Student: How does an antibody grip a small helical protein whose acidic and basic side chains are crowded together?

Tutor: That is the difficulty: a charge that attracts one residue may repel its neighbor. What are the sequences?

Student: The target is a CsbD-like domain-containing protein from Chloroflexota: MNKDIFEGKWKQMRGEAKSWWGKLTDDDLDRAAGKFDVLAGLLQEKYGYTRERAADEIDKHVTEYETKLKT

The starting antibody Fv, numbered sequentially along each chain, is: VH: EVQLQQSGAELVRAGSSVKMSCKASGYTITEYSMNWVKQRPGQGLEWIGYIWPSFGIIKYNEKFKGKTTLTVDKSSSTAYMQLRSLTSEDSAVYFCARDEDPYYSRGMGYWGQGTTLTVSS VL: DISMTQGTSSLSARLGDRVTISCRASQDINDNLNWYQQKPDGTVSLLIYYTNKLGSGVPSRFSGSGSGTDYSLTISTLEQEDIATYFCQQRLSKPWTFGGGTKLEIK

Predicted structure:
């Protein structure tokens, strides 16, 4: 998924992101505001991921979410 | 250099309202959350709420929601907190405190010097 | 609301001592724990965020640890300027609540 699609769907995905990453708080998700790069940085800070791993985690979850919506 | 300069001590009567200020310098006031914190002697610290002007977000601790109004005046770079229907329980030192980061929720990195409010009967 | 308990309200220690201040949350807060220092003149500053990350300009003698419900602030070598009251704060969910504080005195 590209970053523009991620931002456009943020309101729908915000609740799922909270379940995907339990270390993220509601305030973290508010501050991310659908910005892929901010969410990736939060994952680096709270999970100790590399930037690449954080991006992969986001891409994985969003792809699975989008697949689920099509069914 | 980030600085938060709070208004002076207030002595007010019970039942009235007060509006205290927090003047910000060294940054753009609308880009960061401005928190307000209450400290009563022997009671520790209580988070009142924050205002985040760039996103139009205002959040209150439910305990303070009917008591408190948070605003920001961009042109004067000043945050305000109004307390209404004052009682002796509102006597405290009140701090404004800016979040450390505009994106990451780390903590309140920059604090004003505090405003002492005394409510008399 | 998540309540935060600092079991010790006052501590006395000597210069150079290792000091540990404890904080307990009423539920798992997933490392969302900050420490603040309030000097005797009332000045407040952020010491530690997210359990163990140092705030800007904070001396390395301060460290944080913990997980789940149990957290600690450690001062490895107590200095005169560390006379203060120390507050923990959870930031997992609003309202962000503080512990009651631990006043540190040097004897």
């Amino acid at each position: 998924m590209n970053k523009d699609i991620f931002e456009g769907k943020w309101k729908q995905m915000r609740g799922e992101a909270k379940s995907w990453w339990g270390k993220l708080t509601d305030d973290d998700l508010d501050r991310a505001a659908g910005k892929f790069d901010v969410l990736a940085g939060l994952l680096q800070e709270k999970y100790g991921y590399t930037r690449e791993r954080a991006a992969d985690e986001i891409d994985k979850h969003v792809t699975e979410y989008e697949t689920k919506l099509k069914t | 250099e980030v600085q938060l300069q709070q208004s002076g001590a207030e002595l007010v009567r019970a039942g009235s309202s007060v509006k205290m200020s927090c003047k910000a310098s060294g940054y753009t006031i609308t880009e960061y959350s401005m928190n307000w914190v209450k400290q009563r002697p022997g009671q520790g610290l209580e988070w009142i709420g924050y205002i985040w002007p760039s996103f139009g977000i205002i959040k209150y601790n439910e305990k303070f929601k009917g008591k408190t109004t948070l605003t920001v005046d961009k042109s004067s770079s000043t945050a305000y907190m109004q307390l209404r229907s004052l009682t002796s329980e509102d006597s405290a030192v009140y701090f404004c405190a800016r979040d450390e980061d505009p994106y990451y929720s780390r903590g309140m990195g920059y604090w004003g010097q505090g405003t002492t409010l005394t409510v008399s009967s | 609301d998540i309540s935060m308990t600092q079991g010790t309200s006052s501590l006395s220690a000597r210069l150079g001592d290792r000091v540990t201040i404890s904080c307990r949350a009423s539920q798992d807060i997933n490392d969302n724990l900050n420490w603040y220092q309030q000097k005797p003149d009332g000045t407040v500053s952020l010491l530690i965020y997210y359990t163990n990350k140092l705030g800007s300009g904070v001396p390395s003698r301060f460290s944080g640890s913990g997980s789940g419900t149990d957290y600690s602030l450690t001062i490895s070598t107590l200095e005169q300027e560390d006379i203060a009251t120390y507050f923990c704060q959870q930031r997992l969910s609003k309202p962000w609540t503080f512990g009651g504080g631990t006043k540190l005195e040097i004897k």

Tutor: Every structure and outcome here comes from computation, with no assay behind it. The starting design, our first incumbent, has no reliably predicted binding mode. I label antibody residues heavy or light; all others are the target's.

Student: What does heavy Phe55Ile do in CDR-H2?

Tutor: Predicted binding is essentially unchanged. An aromatic ring becomes a branched hydrocarbon, and placement stays uncertain.

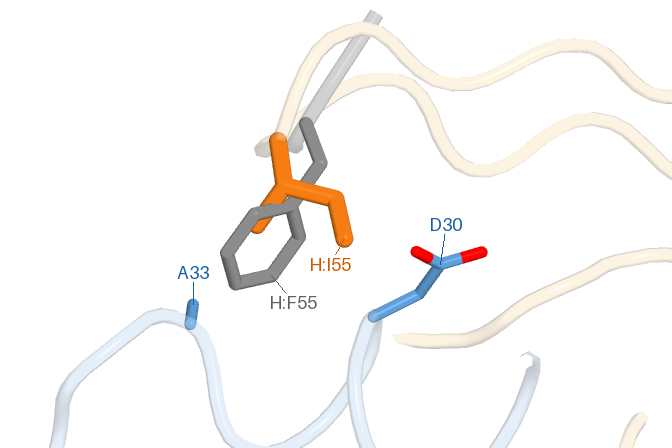
Heavy Phe55Ile is shown with target Asp30 and Ala33, with the old side chain gray, the new one orange and target residues blue. The close-ups each come from a single predicted structure, whose polar contacts are dashed; the description keeps to bonds found in a majority of the models.

Student: And heavy Ser105Arg with light Asp31Gln, Tyr50Glu and Arg91Thr?

Tutor: Predicted affinity falls. Charges shift across four loops, but there are no dependable contacts to explain the loss.

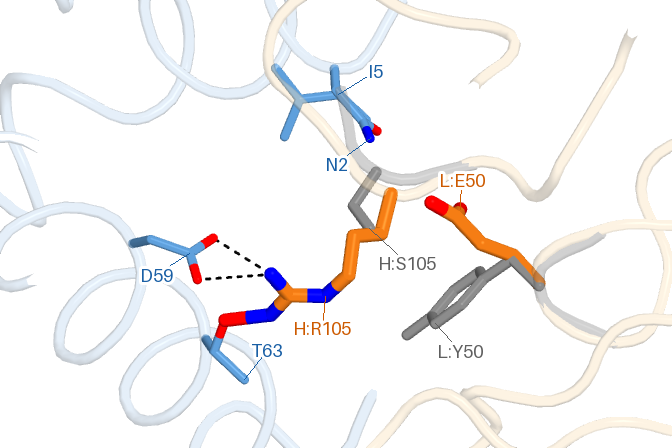
Heavy Ser105Arg and light Tyr50Glu appear with target Asn2, Ile5, Asp59 and Thr63, the old binder overlaid on the new pose.

Student: Heavy Ser33Glu alone?

Tutor: This acid in CDR-H1 is expected to reduce affinity. The model settles on no partner for it.

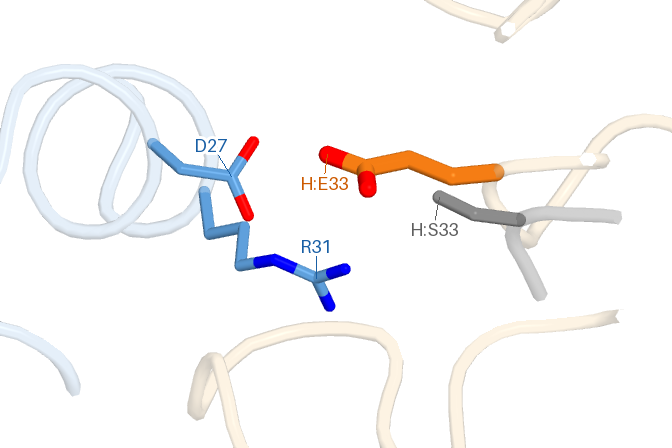
Heavy Ser33Glu is shown with target Asp27 and Arg31.

Student: What about heavy Ser33Gly with light Asn32Asp and Leu92Asp?

Tutor: That mutant is inferior by the score. It drops a hydroxyl and adds two acids, with docking still unresolved.

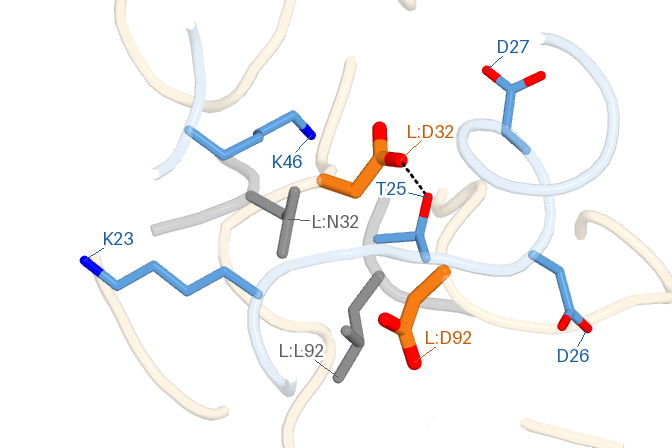
Light Asn32Asp and Leu92Asp appear with target Lys23, Thr25, Asp26, Asp27 and Lys46.

Student: Heavy Ser33Val and Trp52Phe with light Lys94Tyr?

Tutor: Predicted affinity holds about level. Neither version has a trustworthy interface to compare.

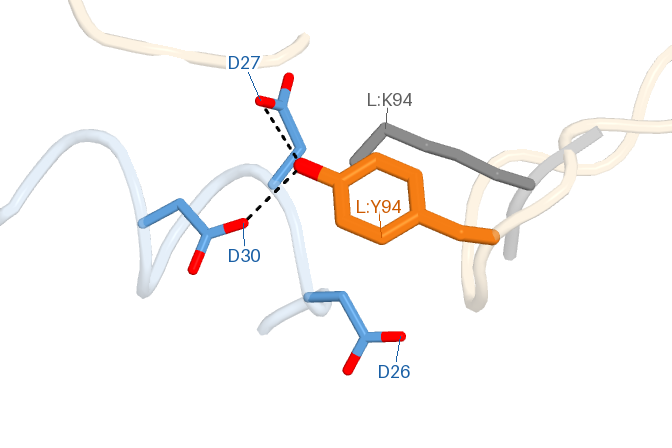
Light Lys94Tyr is shown with target Asp26, Asp27 and Asp30.

Student: Suppose we combine heavy Phe55Tyr and Ser105Trp with light Asn32Phe.

Tutor: Predicted binding is reduced. The extra aromatic bulk yields no definite fit.

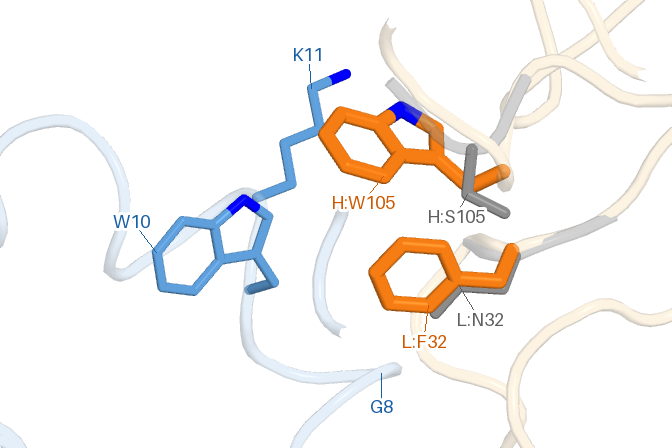
Heavy Ser105Trp and light Asn32Phe appear with target Gly8, Trp10 and Lys11, the old binder overlaid on the new pose.

Student: Heavy Pro102Gly, Tyr103Glu and Tyr104Trp with light Tyr50Phe?

Tutor: Together they are expected to reduce affinity. Losing proline may loosen CDR-H3, but no reliable structure supports that guess.

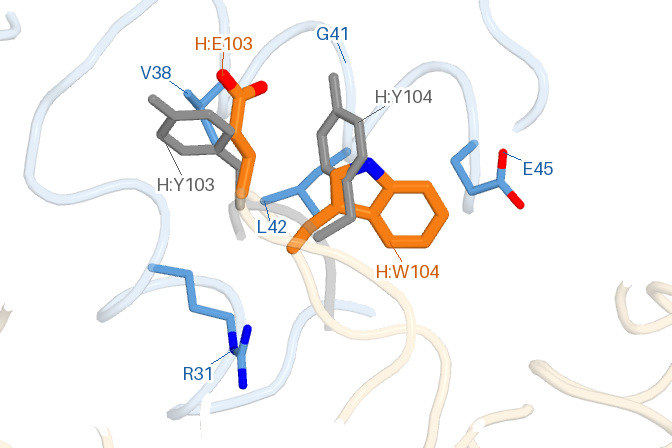
Heavy Tyr103Glu and Tyr104Trp appear with target Arg31, Val38, Gly41, Leu42 and Glu45.

Student: And heavy Phe55Tyr by itself?

Tutor: Predicted binding stays about the same, and placement remains unclear. The added hydroxyl alone therefore seems not to explain the earlier triple mutant's loss. The starting design is still the incumbent.

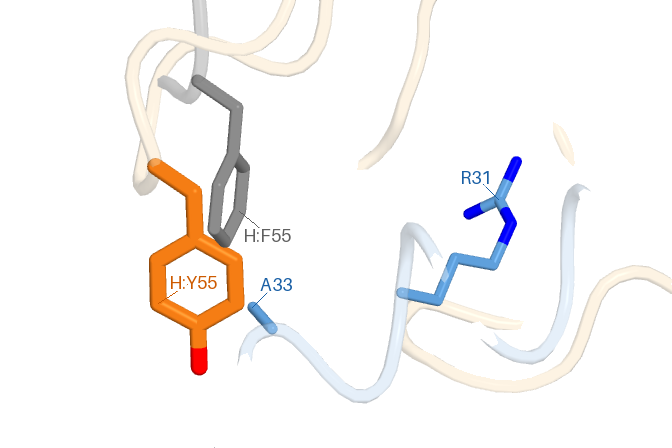
Heavy Phe55Tyr is shown with target Arg31 and Ala33.

Student: How about heavy Trp52Tyr with light Asn30His, Leu92Lys and Lys94Tyr?

Tutor: Predicted affinity rises, giving a new incumbent with a defined interface. Heavy Tyr52 rests against Arg31, and light His30 against Gly22 and Lys23. In CDR-L3, light Lys92 hydrogen-bonds to the backbone of Gly22 and Leu24, while its own backbone pairs with that of Asp26. Light Tyr94 lies against Asp26 and Asp27 and hydrogen-bonds to both, and to Asp30.

Lysine can donate hydrogen bonds to a loop's exposed carbonyls, which leucine's side chain cannot. Still, the credit is shared, and light Tyr94 was not enough in its earlier combination.

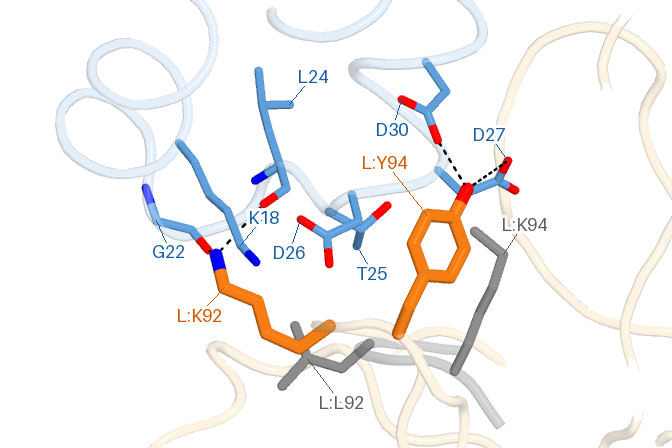
Light Leu92Lys and Lys94Tyr appear with target Lys18, Gly22, Leu24, Asp26, Asp27 and Asp30.

Student: From there, heavy Tyr103Thr and Arg106Thr with light Arg91Glu?

Tutor: Predicted affinity falls sharply, and the docking becomes uncertain again. In the incumbent, heavy Tyr103 only grazes Arg31, but heavy Arg106 forms a salt bridge with Glu45, and light Arg91 one with Asp27. Removing both bridges and putting an acid near Asp27 plausibly outweighs relieving light Arg91's repulsion with Arg31.

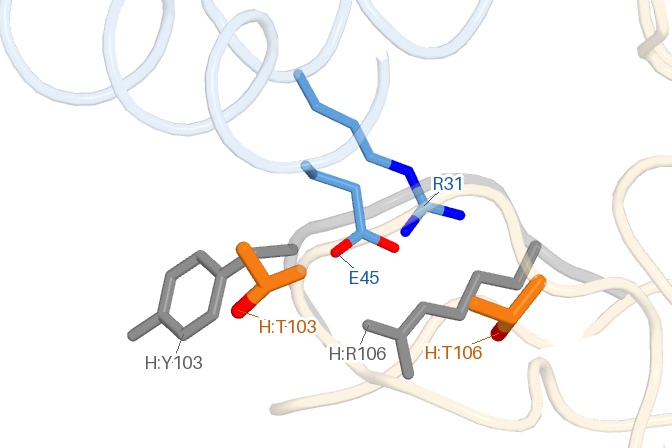
Heavy Tyr103Thr and Arg106Thr appear with target Arg31 and Glu45, the mutant overlaid on the incumbent's pose.

Student: What does heavy Tyr103Glu do alone?

Tutor: It is expected to enhance affinity, and it is kept. The contacts do not explain why: glutamate only brushes Arg31, as tyrosine did, and hydrogen bonds to Lys18, Asp26 and Asp28 disappear elsewhere. Longer-range attraction to Arg31 is one possibility.

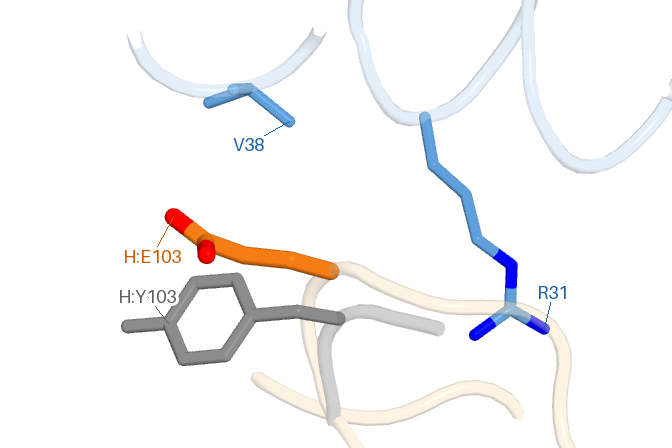
Heavy Tyr103Glu is shown with target Arg31 and Val38.

Student: Then heavy Ser33Glu and Phe55Tyr with light Asn52Asp?

Tutor: Predicted binding is improved, so this becomes the incumbent. Heavy Glu33 replaces serine's hydrogen bond to Arg31 with a salt bridge, though it sits near the like-charged Asp27. Heavy Tyr55 leans on Arg31 as phenylalanine did, and light Asp52 makes no lasting contact. Elsewhere, heavy Glu103 gains a backbone hydrogen bond with Arg31, while light Asp31 loses its bridge to Lys23.

Heavy Ser33Glu alone lowered predicted affinity in the starting design, so any benefit probably needs an interface that already positions Arg31.

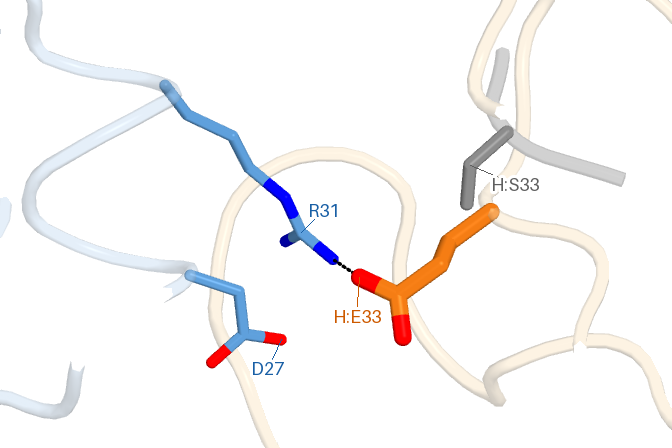
Heavy Ser33Glu is shown with target Asp27 and Arg31.

Student: Heavy Glu33Asp and Lys59Asn with light Lys92His?

Tutor: Predicted binding is greatly reduced, and no credible placement survives. Heavy Glu33 was paired with Arg31, heavy Lys59 with Asp30, and light Lys92 with the backbone of Lys18, Gly22 and Leu24. Every replacement is shorter and two give up a positive charge, so they may fail to reach or attract those partners.

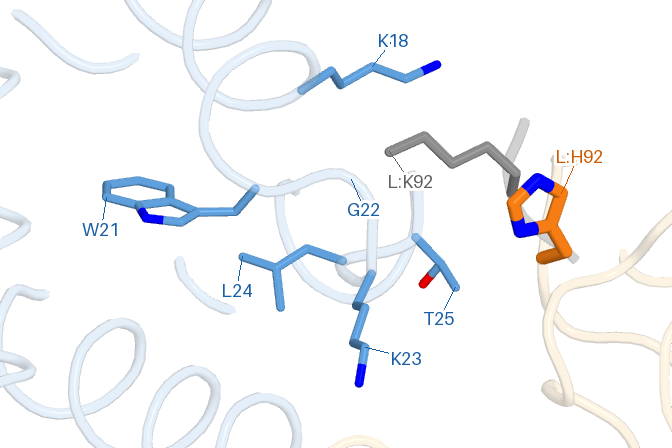
Light Lys92His appears with target Lys18, Trp21, Gly22, Lys23, Leu24 and Thr25.

Student: What about heavy Tyr55Thr and Tyr104Phe with light Tyr94Gln?

Tutor: This mutant is far inferior by the score. Heavy Thr55 loses the ring's contact with Arg31, and light Gln94 loses tyrosine's hold on Asp26, Asp27 and Asp30. Heavy Phe104 stays on Leu42, trading Glu45 for Gly41 and a backbone hydrogen bond with Arg31. The two lost rings are the likelier cause, though neither is tested alone.

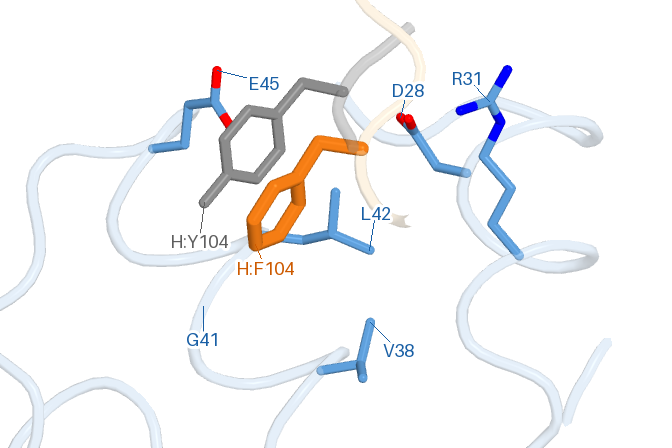
Heavy Tyr104Phe appears with target Arg31, Gly41, Leu42 and Glu45.

Student: And heavy Asp99Gly with light Tyr50Asp and Arg91Asn?

Tutor: Predicted affinity rises, and all three carry forward. In CDR-L2, light Asp50 turns tyrosine's hydrogen bond and packing with Lys46 into a salt bridge. Heavy Asp99 had bridged to Arg31 while sitting near Asp27; light Arg91 had done the reverse. Now heavy Gly99 has no steady contact, and light Asn91 just grazes Thr25 and Asp27. Removing these conflicted charges together may be worth the bridges lost.

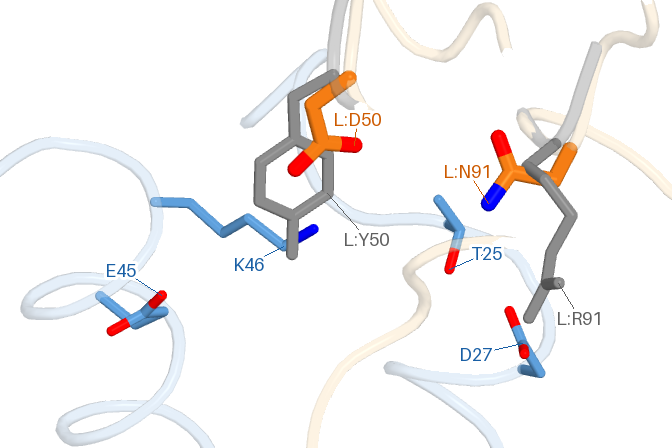
Light Tyr50Asp and Arg91Asn appear with target Thr25, Asp27, Glu45 and Lys46.

Student: Heavy Tyr50Phe with light Asp50Phe, Asn91Tyr and Ser93Asn?

Tutor: Predicted binding is reduced, so the incumbent stays. Light Phe50 touches Lys23 and Lys46 but cannot form the salt bridge, and heavy Phe50 mostly loses tyrosine's packing on Asp27. Light Tyr91 rests on Thr25, while light Asn93 preserves the hydrogen bond to Lys18. Arg31 gains hydrogen bonds with the CDR-H3 backbone but loses packing from heavy Tyr52 and Ile57. The gains apparently do not cover the losses.

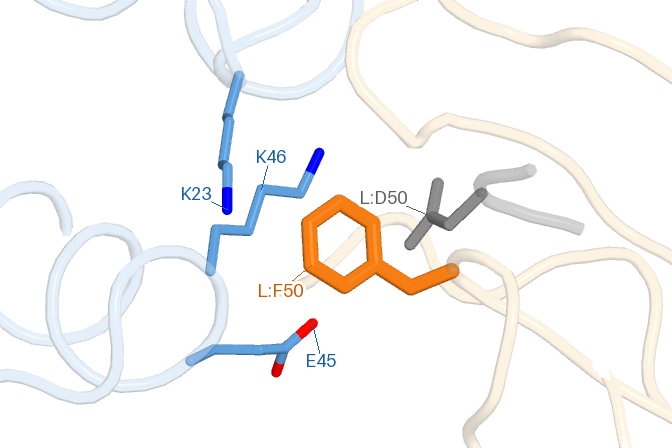
Light Asp50Phe appears with target Lys23, Glu45 and Lys46.

Student: Which design is best overall?

Tutor: The incumbent that gained heavy Asp99Gly with light Tyr50Asp and Arg91Asn. Its predicted binding is far better than the start's, with moderate confidence in the interface: VH: EVQLQQSGAELVRAGSSVKMSCKASGYTITEYEMNWVKQRPGQGLEWIGYIYPSYGIIKYNEKFKGKTTLTVDKSSSTAYMQLRSLTSEDSAVYFCARGEDPEYSRGMGYWGQGTTLTVSS VL: DISMTQGTSSLSARLGDRVTISCRASQDIHDNLNWYQQKPDGTVSLLIYDTDKLGSGVPSRFSGSGSGTDYSLTISTLEQEDIATYFCQQNKSYPWTFGGGTKLEIK

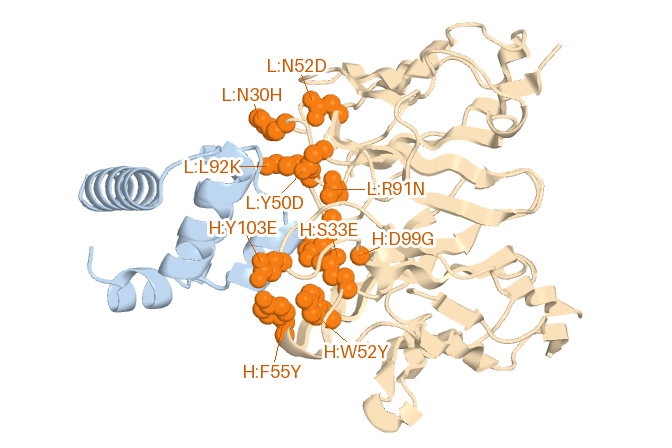
The final complex shows the target pale blue, the binder pale orange and side chains that differ from the start as orange spheres.

Student: So what does this target want?

Tutor: The predictions favor long, charged side chains with clear partners: heavy Glu33 for Arg31, heavy Lys59 for Asp30, heavy Arg106 for Glu45, and light Lys92 for the loop backbone at Gly22 and Leu24. Light Asp50 supplies an acid for Lys46, and heavy Glu103 is favored for less clear reasons.

They also favor aromatic rings: heavy Tyr52 and Tyr55 on Arg31, heavy Tyr50 on Asp27, heavy Tyr104 on Leu42, and light Tyr94 across Asp26, Asp27 and Asp30. At heavy 99 and light 91, near both Asp27 and Arg31, small neutral residues do well together.

They disfavor shortening or neutralizing the charged anchors, removing the rings at heavy 55 and light 94, and placing an acid at light 91. Most of this evidence comes from combined mutations, so each position's share remains an inference.